The surface that this nanobody covers on its target, a STAS/SEC14 domain-containing protein from Cytophagales, is formed by helices from two separate stretches of the chain. Every structure and verdict on binding here comes from prediction, and none has been tested by experiment.

The target's sequence is: MMPFYESPDKSITSFINNKEEYIIIKMEGDINDEEYKEVFMLLLDREKTQGYTKVLFNQENVGNVSSKSRAWLVLKFIPMLQKQLGTNFEVAVVKSSTTFQRITAQVLLKSIMAINNKFRIGYFEDRNTAKEWLASKKK

The starting nanobody's sequence is: EVQLVESGGGLVQPGRSLTLSCAASGFTSGIAFAGWYRQAPGKQRELVAAIYHDYTRYADSVKGRFTISRDNAKNSIYLQMNSLRPEDTALYYCAAYFSREPWLYWGQGTQVTVSS

Folding the sequences together gives this model.
């Protein structure tokens, strides 16, 4: 796998899987606002993403993500992504191990769909099921 | 049992102001996300304004004229519409997610007509 992004404390690590043609973003522990923005902004760079449109988002052990970061994702990033690259993405999200973070993630994902319902988002209990779902998709 | 009810629509002259309200009933948690949408005859429904926590986003056509706000104590969402134009004529809907209920709920709509 090829490195894509890594925060200094390794709370965010991300790789490109060229064999399966998807980007993996893993978040663990509390997430810094600037690094949250940085990793998502890299998804807009077609050269760095190699044009891949499949994303595996692993939140199994995520801690706090601020309301500022979540609001930025929904209200700023998603419209920007749609405008620049369109909506042809498959995003597989691996559920958090905690009930609080699962509820928070559900509200976030539904808010994204309220802004734009053309993104294809799957929500999964484990990484293997998420990977199988992504592998079943074209491109 | 649970519902969103819009009010404040009506007929107004161009350049005037109008405030839409959206009252939530039957919910036990606060508003996490809210949006105002509008649909003019023969057009697709479009997002006009959205609020998520303390952050807002507006359609370009209404930026600077419209303001979305919420009052979690009253479970209410507002749209202040200033400098109204004939092209703002539409059926306006509120939609919301609540913090412990991730279902998107919709109101029935309130008509706004801007005409001389």
């Amino acid at each position: 796998m090829m490195p894509f992004y890594e925060s200094p404390d390794k709370s965010i690590t991300s790789f490109i899987n060229n064999k399966e043609e998807y980007i993996i973003i893993k978040m663990e522990g509390d997430i810094n606002d600037e690094e949250y923005k940085e990793v998502f902004m890299l998804l807009l760079d077609r050269e760095k993403t190699q044009g891949y449109t499949k994303v595996l988002f692993n939140q199994e052990n995520v801690g706090n993500v601020s309301s500022k970061s979540r609001a930025w994702l929904v209200l700023k990033f998603i419209p920007m992504l749609q405008k620049q690259l369109g909506t042809n993405f498959e995003v597989a999200v691996v559920k958090s191990s905690t009930t609080f973070q699962r509820i928070t993630a559900q509200v976030l994902l539904k808010s994204i769909m309220a802004i734009n319902n053309k993104f294809r988002i799957g929500y999964f209990e484990d990484r293997n099921t998420a990977k199988e779902w992504l592998a079943s998709k074209k491109k | 049992e649970v519902q969103l009810v819009e009010s404040g629509g009506g007929l107004v002259q161009p350049g005037r102001s109008l405030t839409l309200s959206c009252a939530a009933s039957g919910f036990t948690s606060g508003i996490a996300f809210a949006g105002w949408y509008r649909q003019a005859p023969g057009k697709q429904r479009e997002l006009v304004a959205a609020i998520y926590h303390d952050y807002t986003r507006y359609a370009d056509s209404v930026k600077g004229r419209f303001t979305i706000s919420r009052d979690n104590a009253k479970n209410s969402i507002y749209l202040q519409m200033n400098s109204l134009r004939p092209e703002d004529t539409a059926l306006y809907y509120c939609a919301a997610y609540f913090s412990r209920e991730p279902w998107l709920y919709w109101g029935q709509g309130t008509q706004v007509t801007v005409s001389s």

Residues are numbered sequentially along each chain, without an antibody numbering scheme. At the start, the binder's CDR2 loop lies against the target stretch from Ser67 to Pro79, while CDR1, CDR3 and the framework's Tyr37 meet the stretch from Lys110 to Ile115. Each round makes one mutation in the incumbent, the best design so far, and ranks the variant against it.

Is predicted binding impaired by Tyr52→Met in the binder's CDR2? Not at all; it is greatly enhanced, and the variant becomes the incumbent. Methionine keeps tyrosine's contacts with target Ala71, Val74, Leu75 and Ser111 and gives up Arg70. Elsewhere, binder Leu47, His53 and Tyr55 gain contact with target Ile115, Lys68 and Trp72 respectively, while binder His53 and Tyr97 lose hydrogen bonds. A flexible, nonpolar side chain may fit this largely hydrophobic patch better than a rigid ring, letting the surrounding interface settle.

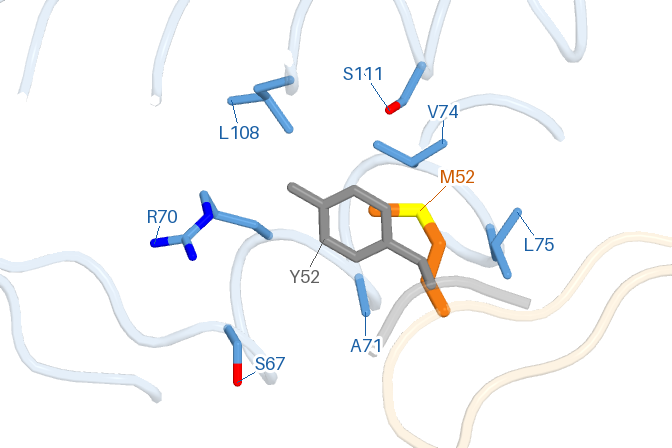
Tyr52→Met is shown with the old side chain in gray, the new one in orange, and target residues including Ala71, Val74, Leu75 and Ser111 in blue. Dashes in these pictures mark polar contacts in a single prediction; the text goes by what most predictions agree on, which may be fewer bonds.

What is the call on Tyr55→Arg in CDR2: keep, cut, or indifferent? Cut; modelled binding worsens sharply. In the incumbent, tyrosine rests against target Ala71, Trp72, Leu75 and Lys76, and arginine retains all but Lys76. The likely trouble is a positive charge placed on nonpolar surface with target lysines close by.

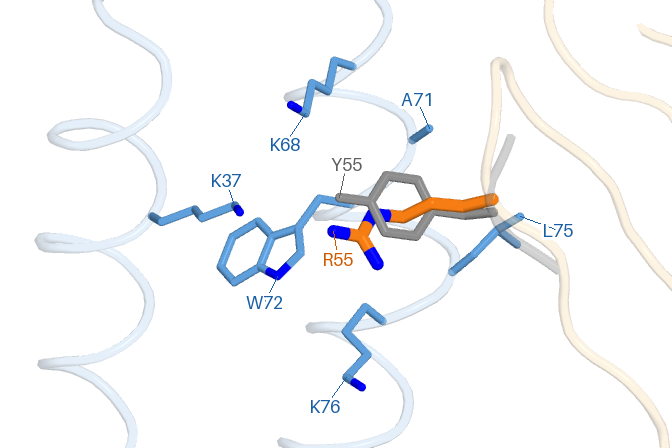
Tyr55→Arg is shown with target Lys68, Ala71, Trp72, Leu75 and Lys76.

Does Trp103→Arg in CDR3 bring about stronger binding than the incumbent's? Yes, stronger binding is predicted, and the mutation is carried forward. Neither side chain has a lasting contact with the target. Next door, binder Pro102 trades a backbone hydrogen bond to target Lys110 for packing against that residue. The loop may have shifted, but the contacts do not explain the gain.

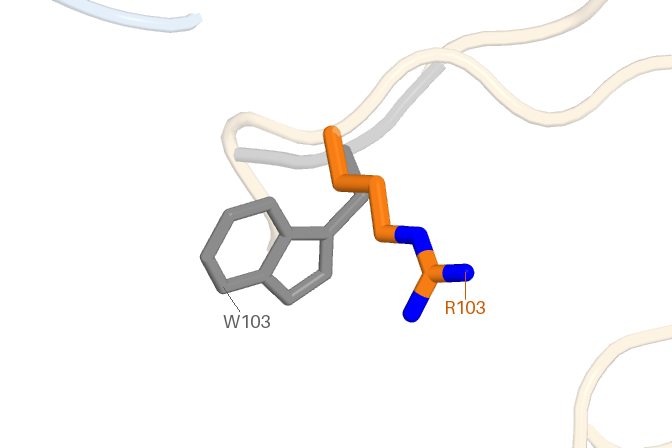
Trp103→Arg is shown with no target residue near enough to be drawn.

Does Ala50→Trp in CDR2 disrupt the binder's association with the target? Yes, predicted association is severely disrupted, and alanine stays. Its methyl group touches target Leu75, whereas the tryptophan variant cannot be placed reliably, so there are no new contacts to read. A reasonable inference is that the bulky indole has no room here.

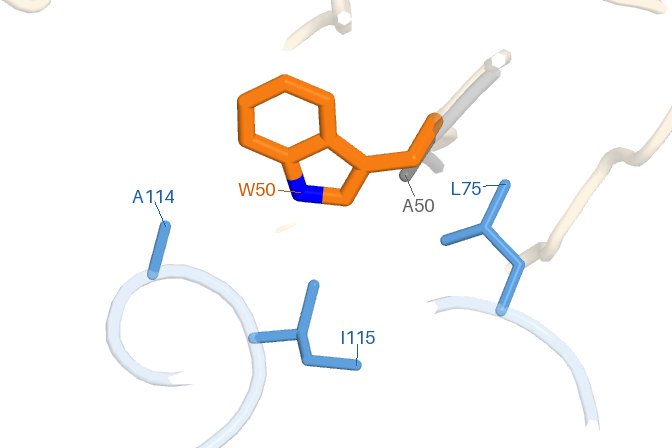
Ala50→Trp is shown with target Leu75, Ala114 and Ile115.

Is binding diminished in the Tyr55→Phe variant? No, computed binding is about the same, and the incumbent stands. Phenylalanine keeps this CDR2 position's contacts with target Ala71, Trp72, Leu75 and Lys76 and adds Lys68, while binder Arg57 loses touch with Leu75. Tyrosine's hydroxyl appears to contribute little.

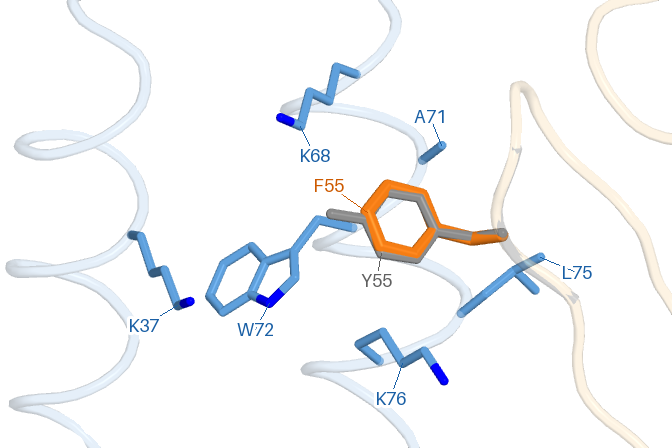
Tyr55→Phe is shown beside target Lys68, Ala71, Trp72, Leu75 and Lys76.

How does the CDR3 variant Arg100→Trp compare with the incumbent in predicted affinity? It matches closely and is not adopted. Arginine only grazes target Phe100 and Ile103, and tryptophan grazes Ile103 alone; binder Arg57 again loses target Leu75. A large hydrophobic group presumably earns little when so little of it meets the target.

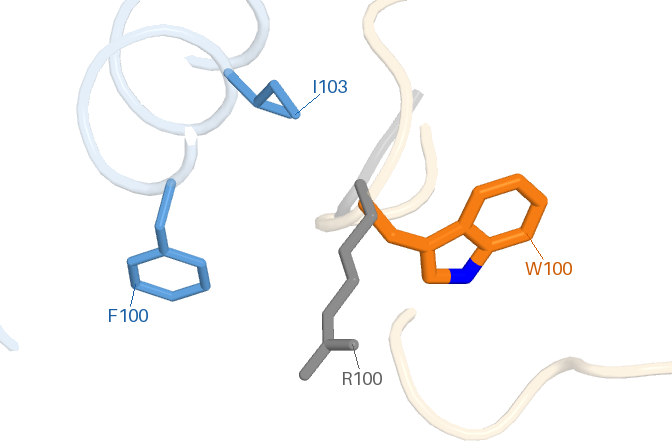
Binder Arg100→Trp is shown with target Phe100 and Ile103.

Is binding impaired by Arg100→Glu at the same position? No, it is preserved in the model, and with no gain, arginine stays. Glutamate brushes target Phe100 and Ile103 just as lightly. That even a charge reversal passes unnoticed suggests that this side chain matters little in the present incumbent.

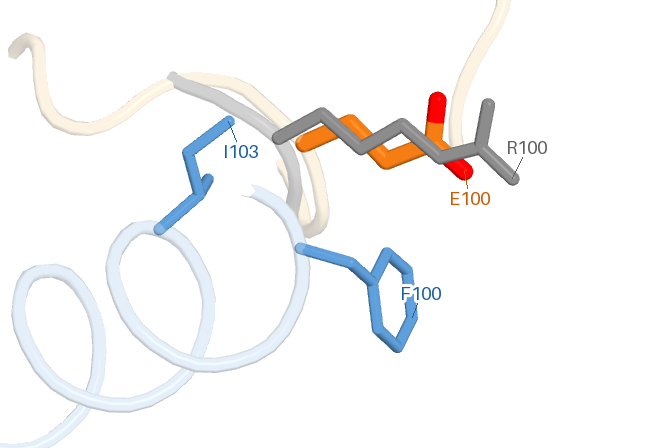
Binder Arg100→Glu is shown with target Phe100 and Ile103.

Is Pro102→Glu in CDR3 one to keep, to cut, or to regard with indifference? Cut; predicted binding worsens. Proline lies against target Gln106 and Lys110, but glutamate retains only Gln106, and binder Arg57 loses its contact with target Leu75. An acid might be expected to pair with the lysine, yet no such pairing appears. Proline's ring may supply both a compact contact surface and a restraint on the loop.

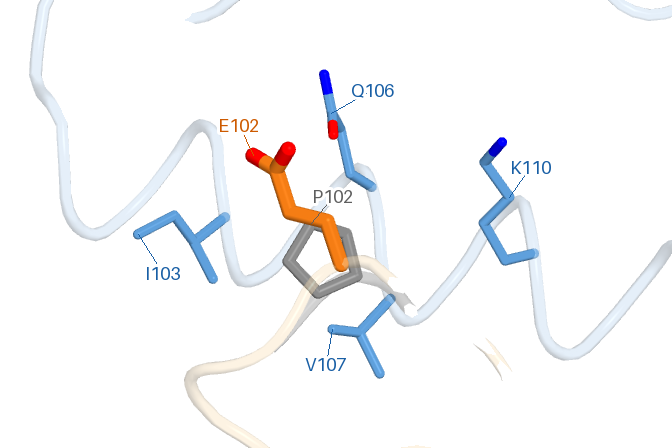
Pro102→Glu is shown with target Ile103, Gln106, Val107 and Lys110.

Does Tyr97→Ile in CDR3 lead to stronger binding than the incumbent achieves? Yes, modelled binding is stronger, and this variant takes over. Isoleucine keeps target Lys110 and Ser111 but gives up Val107, and binder Pro102 loses Lys110. Meanwhile, binder Arg100 now presses against target Ile103 and forms hydrogen bonds with target Thr104 and the backbone of target Phe100. The smaller, branched side chain may let the loop lean in, so that the benefit arises several residues from the mutation.

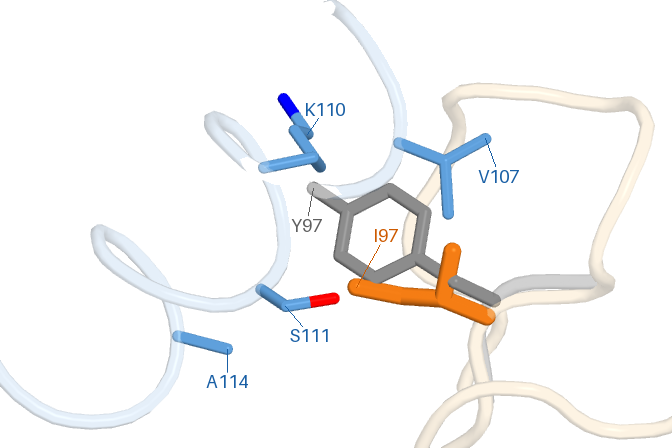
Tyr97→Ile is shown with target Val107, Lys110, Ser111 and Ala114.

Does Leu104→Ile in CDR3 disrupt association with the target? No, computed association is essentially unaffected, and leucine is retained. Both isomers merely skim target Lys110 and Ala114, so the position of the branch probably has little to act on.

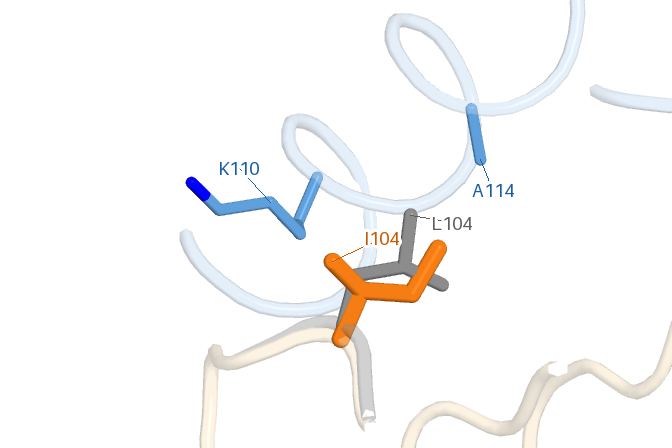
Leu104→Ile is shown with target Lys110 and Ala114.

Is binding diminished in the CDR2 variant Arg57→Ser? No, it is predicted to be undiminished, though no better, so the incumbent holds. Arginine reaches target Leu75 and Pro79, while the shorter serine meets only Leu75. Neither the positive charge nor the reach to Pro79 seems to be needed.

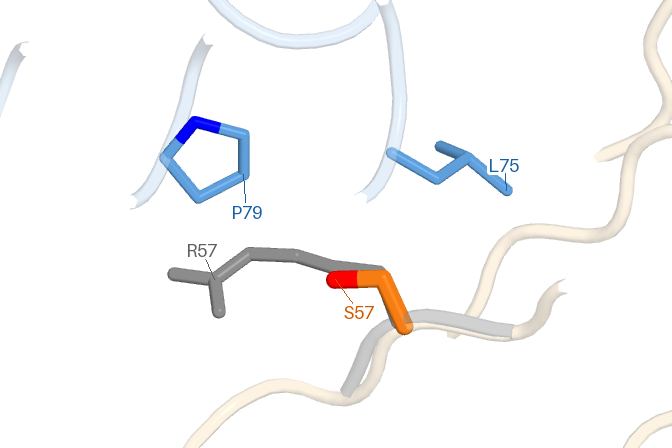
Arg57→Ser is shown with target Leu75 and Pro79.

How does Phe33→Asn in CDR1 measure up to the incumbent in expected affinity? It falls far short and is discarded. Phenylalanine covers target Ser111, Ala114 and Ile115, whereas asparagine offers just a hydrogen bond to Ser111. Binder Met52 also loses Ser111, and binder Arg100 loses its hold on target Phe100, although binder His53 gains a hydrogen bond to target Ser67. This round suggests that new hydrogen bonds, which must compete with water, can be poor payment for lost hydrophobic cover.

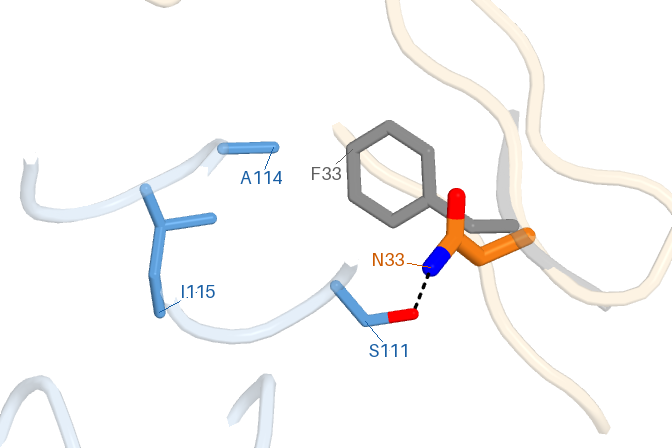
Phe33→Asn is shown with target Ser111, Ala114 and Ile115.

Is binding impaired by Leu104→Met in CDR3? No, predicted binding is preserved, and the incumbent is unchanged. Where leucine lightly touches target Lys110 and Ala114, methionine settles more firmly against Ala114 alone. A closer contact at the rim of an interface need not make a better design.

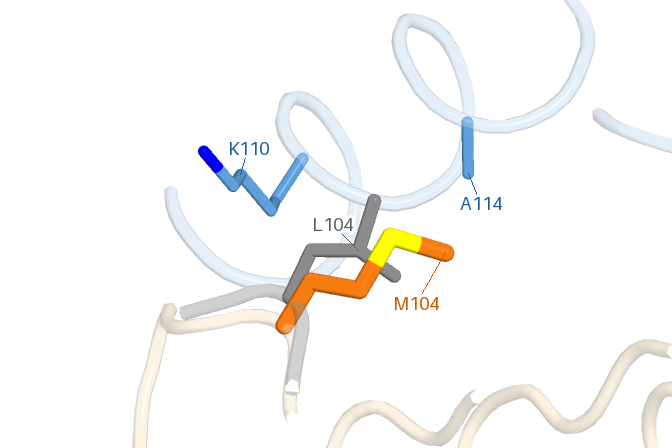
Leu104→Met is shown with target Lys110 and Ala114.

What is the verdict on Tyr55→Val in CDR2: keep, cut, or indifferent? Indifferent; modelled binding is flat, so tyrosine stays. Valine lets go of target Trp72 but still meets Ala71, Leu75 and Lys76. A small nonpolar side chain apparently does enough here without an aromatic ring.

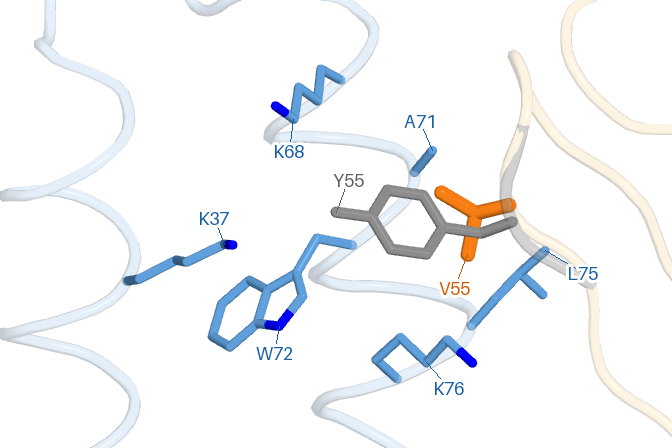
Tyr55→Val is shown with target Lys68, Ala71, Trp72, Leu75 and Lys76.

Does Tyr55→Ile bring about stronger binding than the incumbent's? No, the two are level in the prediction, and the mutation is set aside. Isoleucine reproduces tyrosine's contacts with target Ala71, Trp72, Leu75 and Lys76, and binder His53 gains a hydrogen bond to target Ser67. With the earlier rounds at this position, the result suggests that hydrophobic character matters more than exact shape.

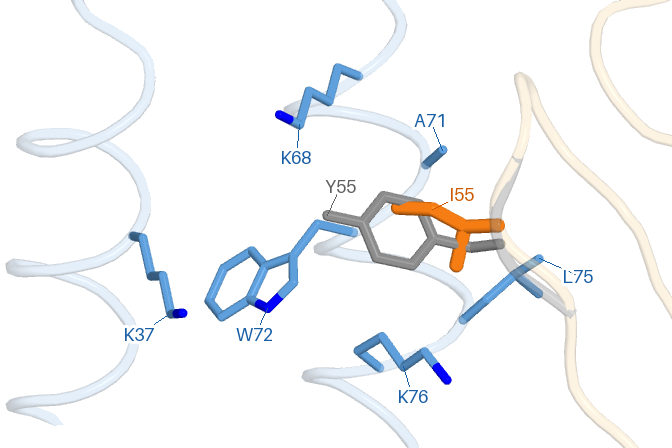
Tyr55→Ile is shown beside target Lys68, Ala71, Trp72, Leu75 and Lys76.

Does Ser99→Asn in CDR3 disrupt the binder's association with the target? No, predicted association hardly changes, and serine remains. Serine has glancing contact with target Ile103 and Val107, and asparagine with Val107 only, while binder Tyr55 picks up target Lys68. One small polar residue seems as good as the other at this edge.

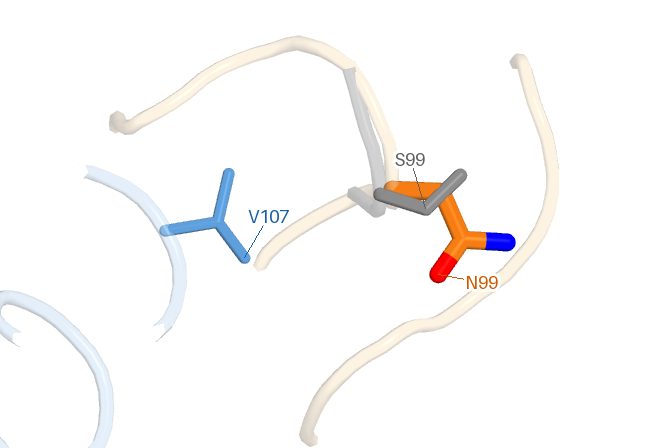
Ser99→Asn is shown with target Val107.

Is binding diminished in the CDR3 variant Glu101→Asp? No, computed binding stays about the same, and the incumbent keeps its place. Both acids sit at the fringe of target Ile103 and Val107. Shortening the side chain preserves the charge and apparently removes nothing the interface relies on.

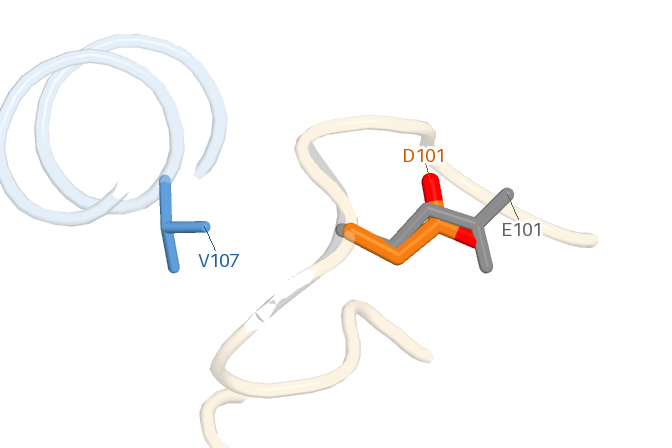
Glu101→Asp is shown with target Val107.

The best design overall carries Tyr52→Met, Trp103→Arg and Tyr97→Ile. It ranks far above the start, and its interface is predicted with confidence.

Its sequence is: EVQLVESGGGLVQPGRSLTLSCAASGFTSGIAFAGWYRQAPGKQRELVAAIMHDYTRYADSVKGRFTISRDNAKNSIYLQMNSLRPEDTALYYCAAIFSREPRLYWGQGTQVTVSS

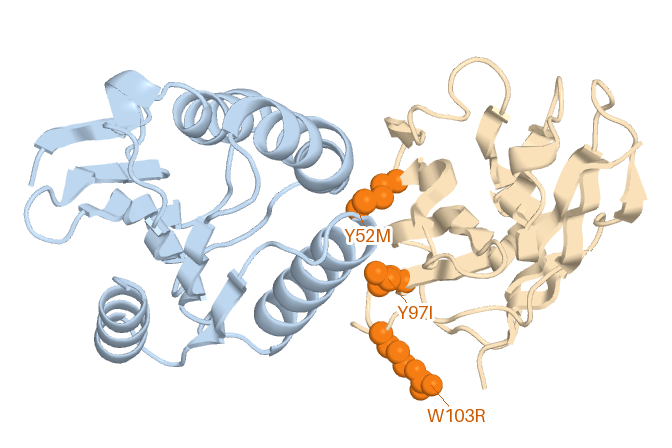
The final complex is shown with the target in pale blue, the binder in pale orange, and the side chains from Tyr52→Met, Tyr97→Ile and Trp103→Arg as orange spheres.

What, then, does this target want from a binder? The predictions favor well-fitted hydrophobic side chains over the patch formed by target Ala71, Val74, Leu75, Ser111, Ala114 and Ile115. On the binder, that means phenylalanine at 33, a small residue such as alanine at 50, and methionine at 52 and isoleucine at 97 in preference to tyrosine. Position 55 accepts tyrosine, phenylalanine, valine or isoleucine about equally. The framework's Tyr37 and Leu47 and CDR2's His53 also touch the target, but no round tests them.

In CDR3, the predictions favor proline over glutamate at 102 and arginine over tryptophan at 103, the latter without any steady target contact. Binder positions 57, 99, 101 and 104 tolerate the replacements tried. So does Arg100, but its variants come before Ile97 is in place and the arginine forms its hydrogen bonds, so that freedom may not carry over. The changes most worth avoiding, by these predictions, are bulk at binder position 50, a positive charge at 55, and a small polar residue in place of the ring at 33.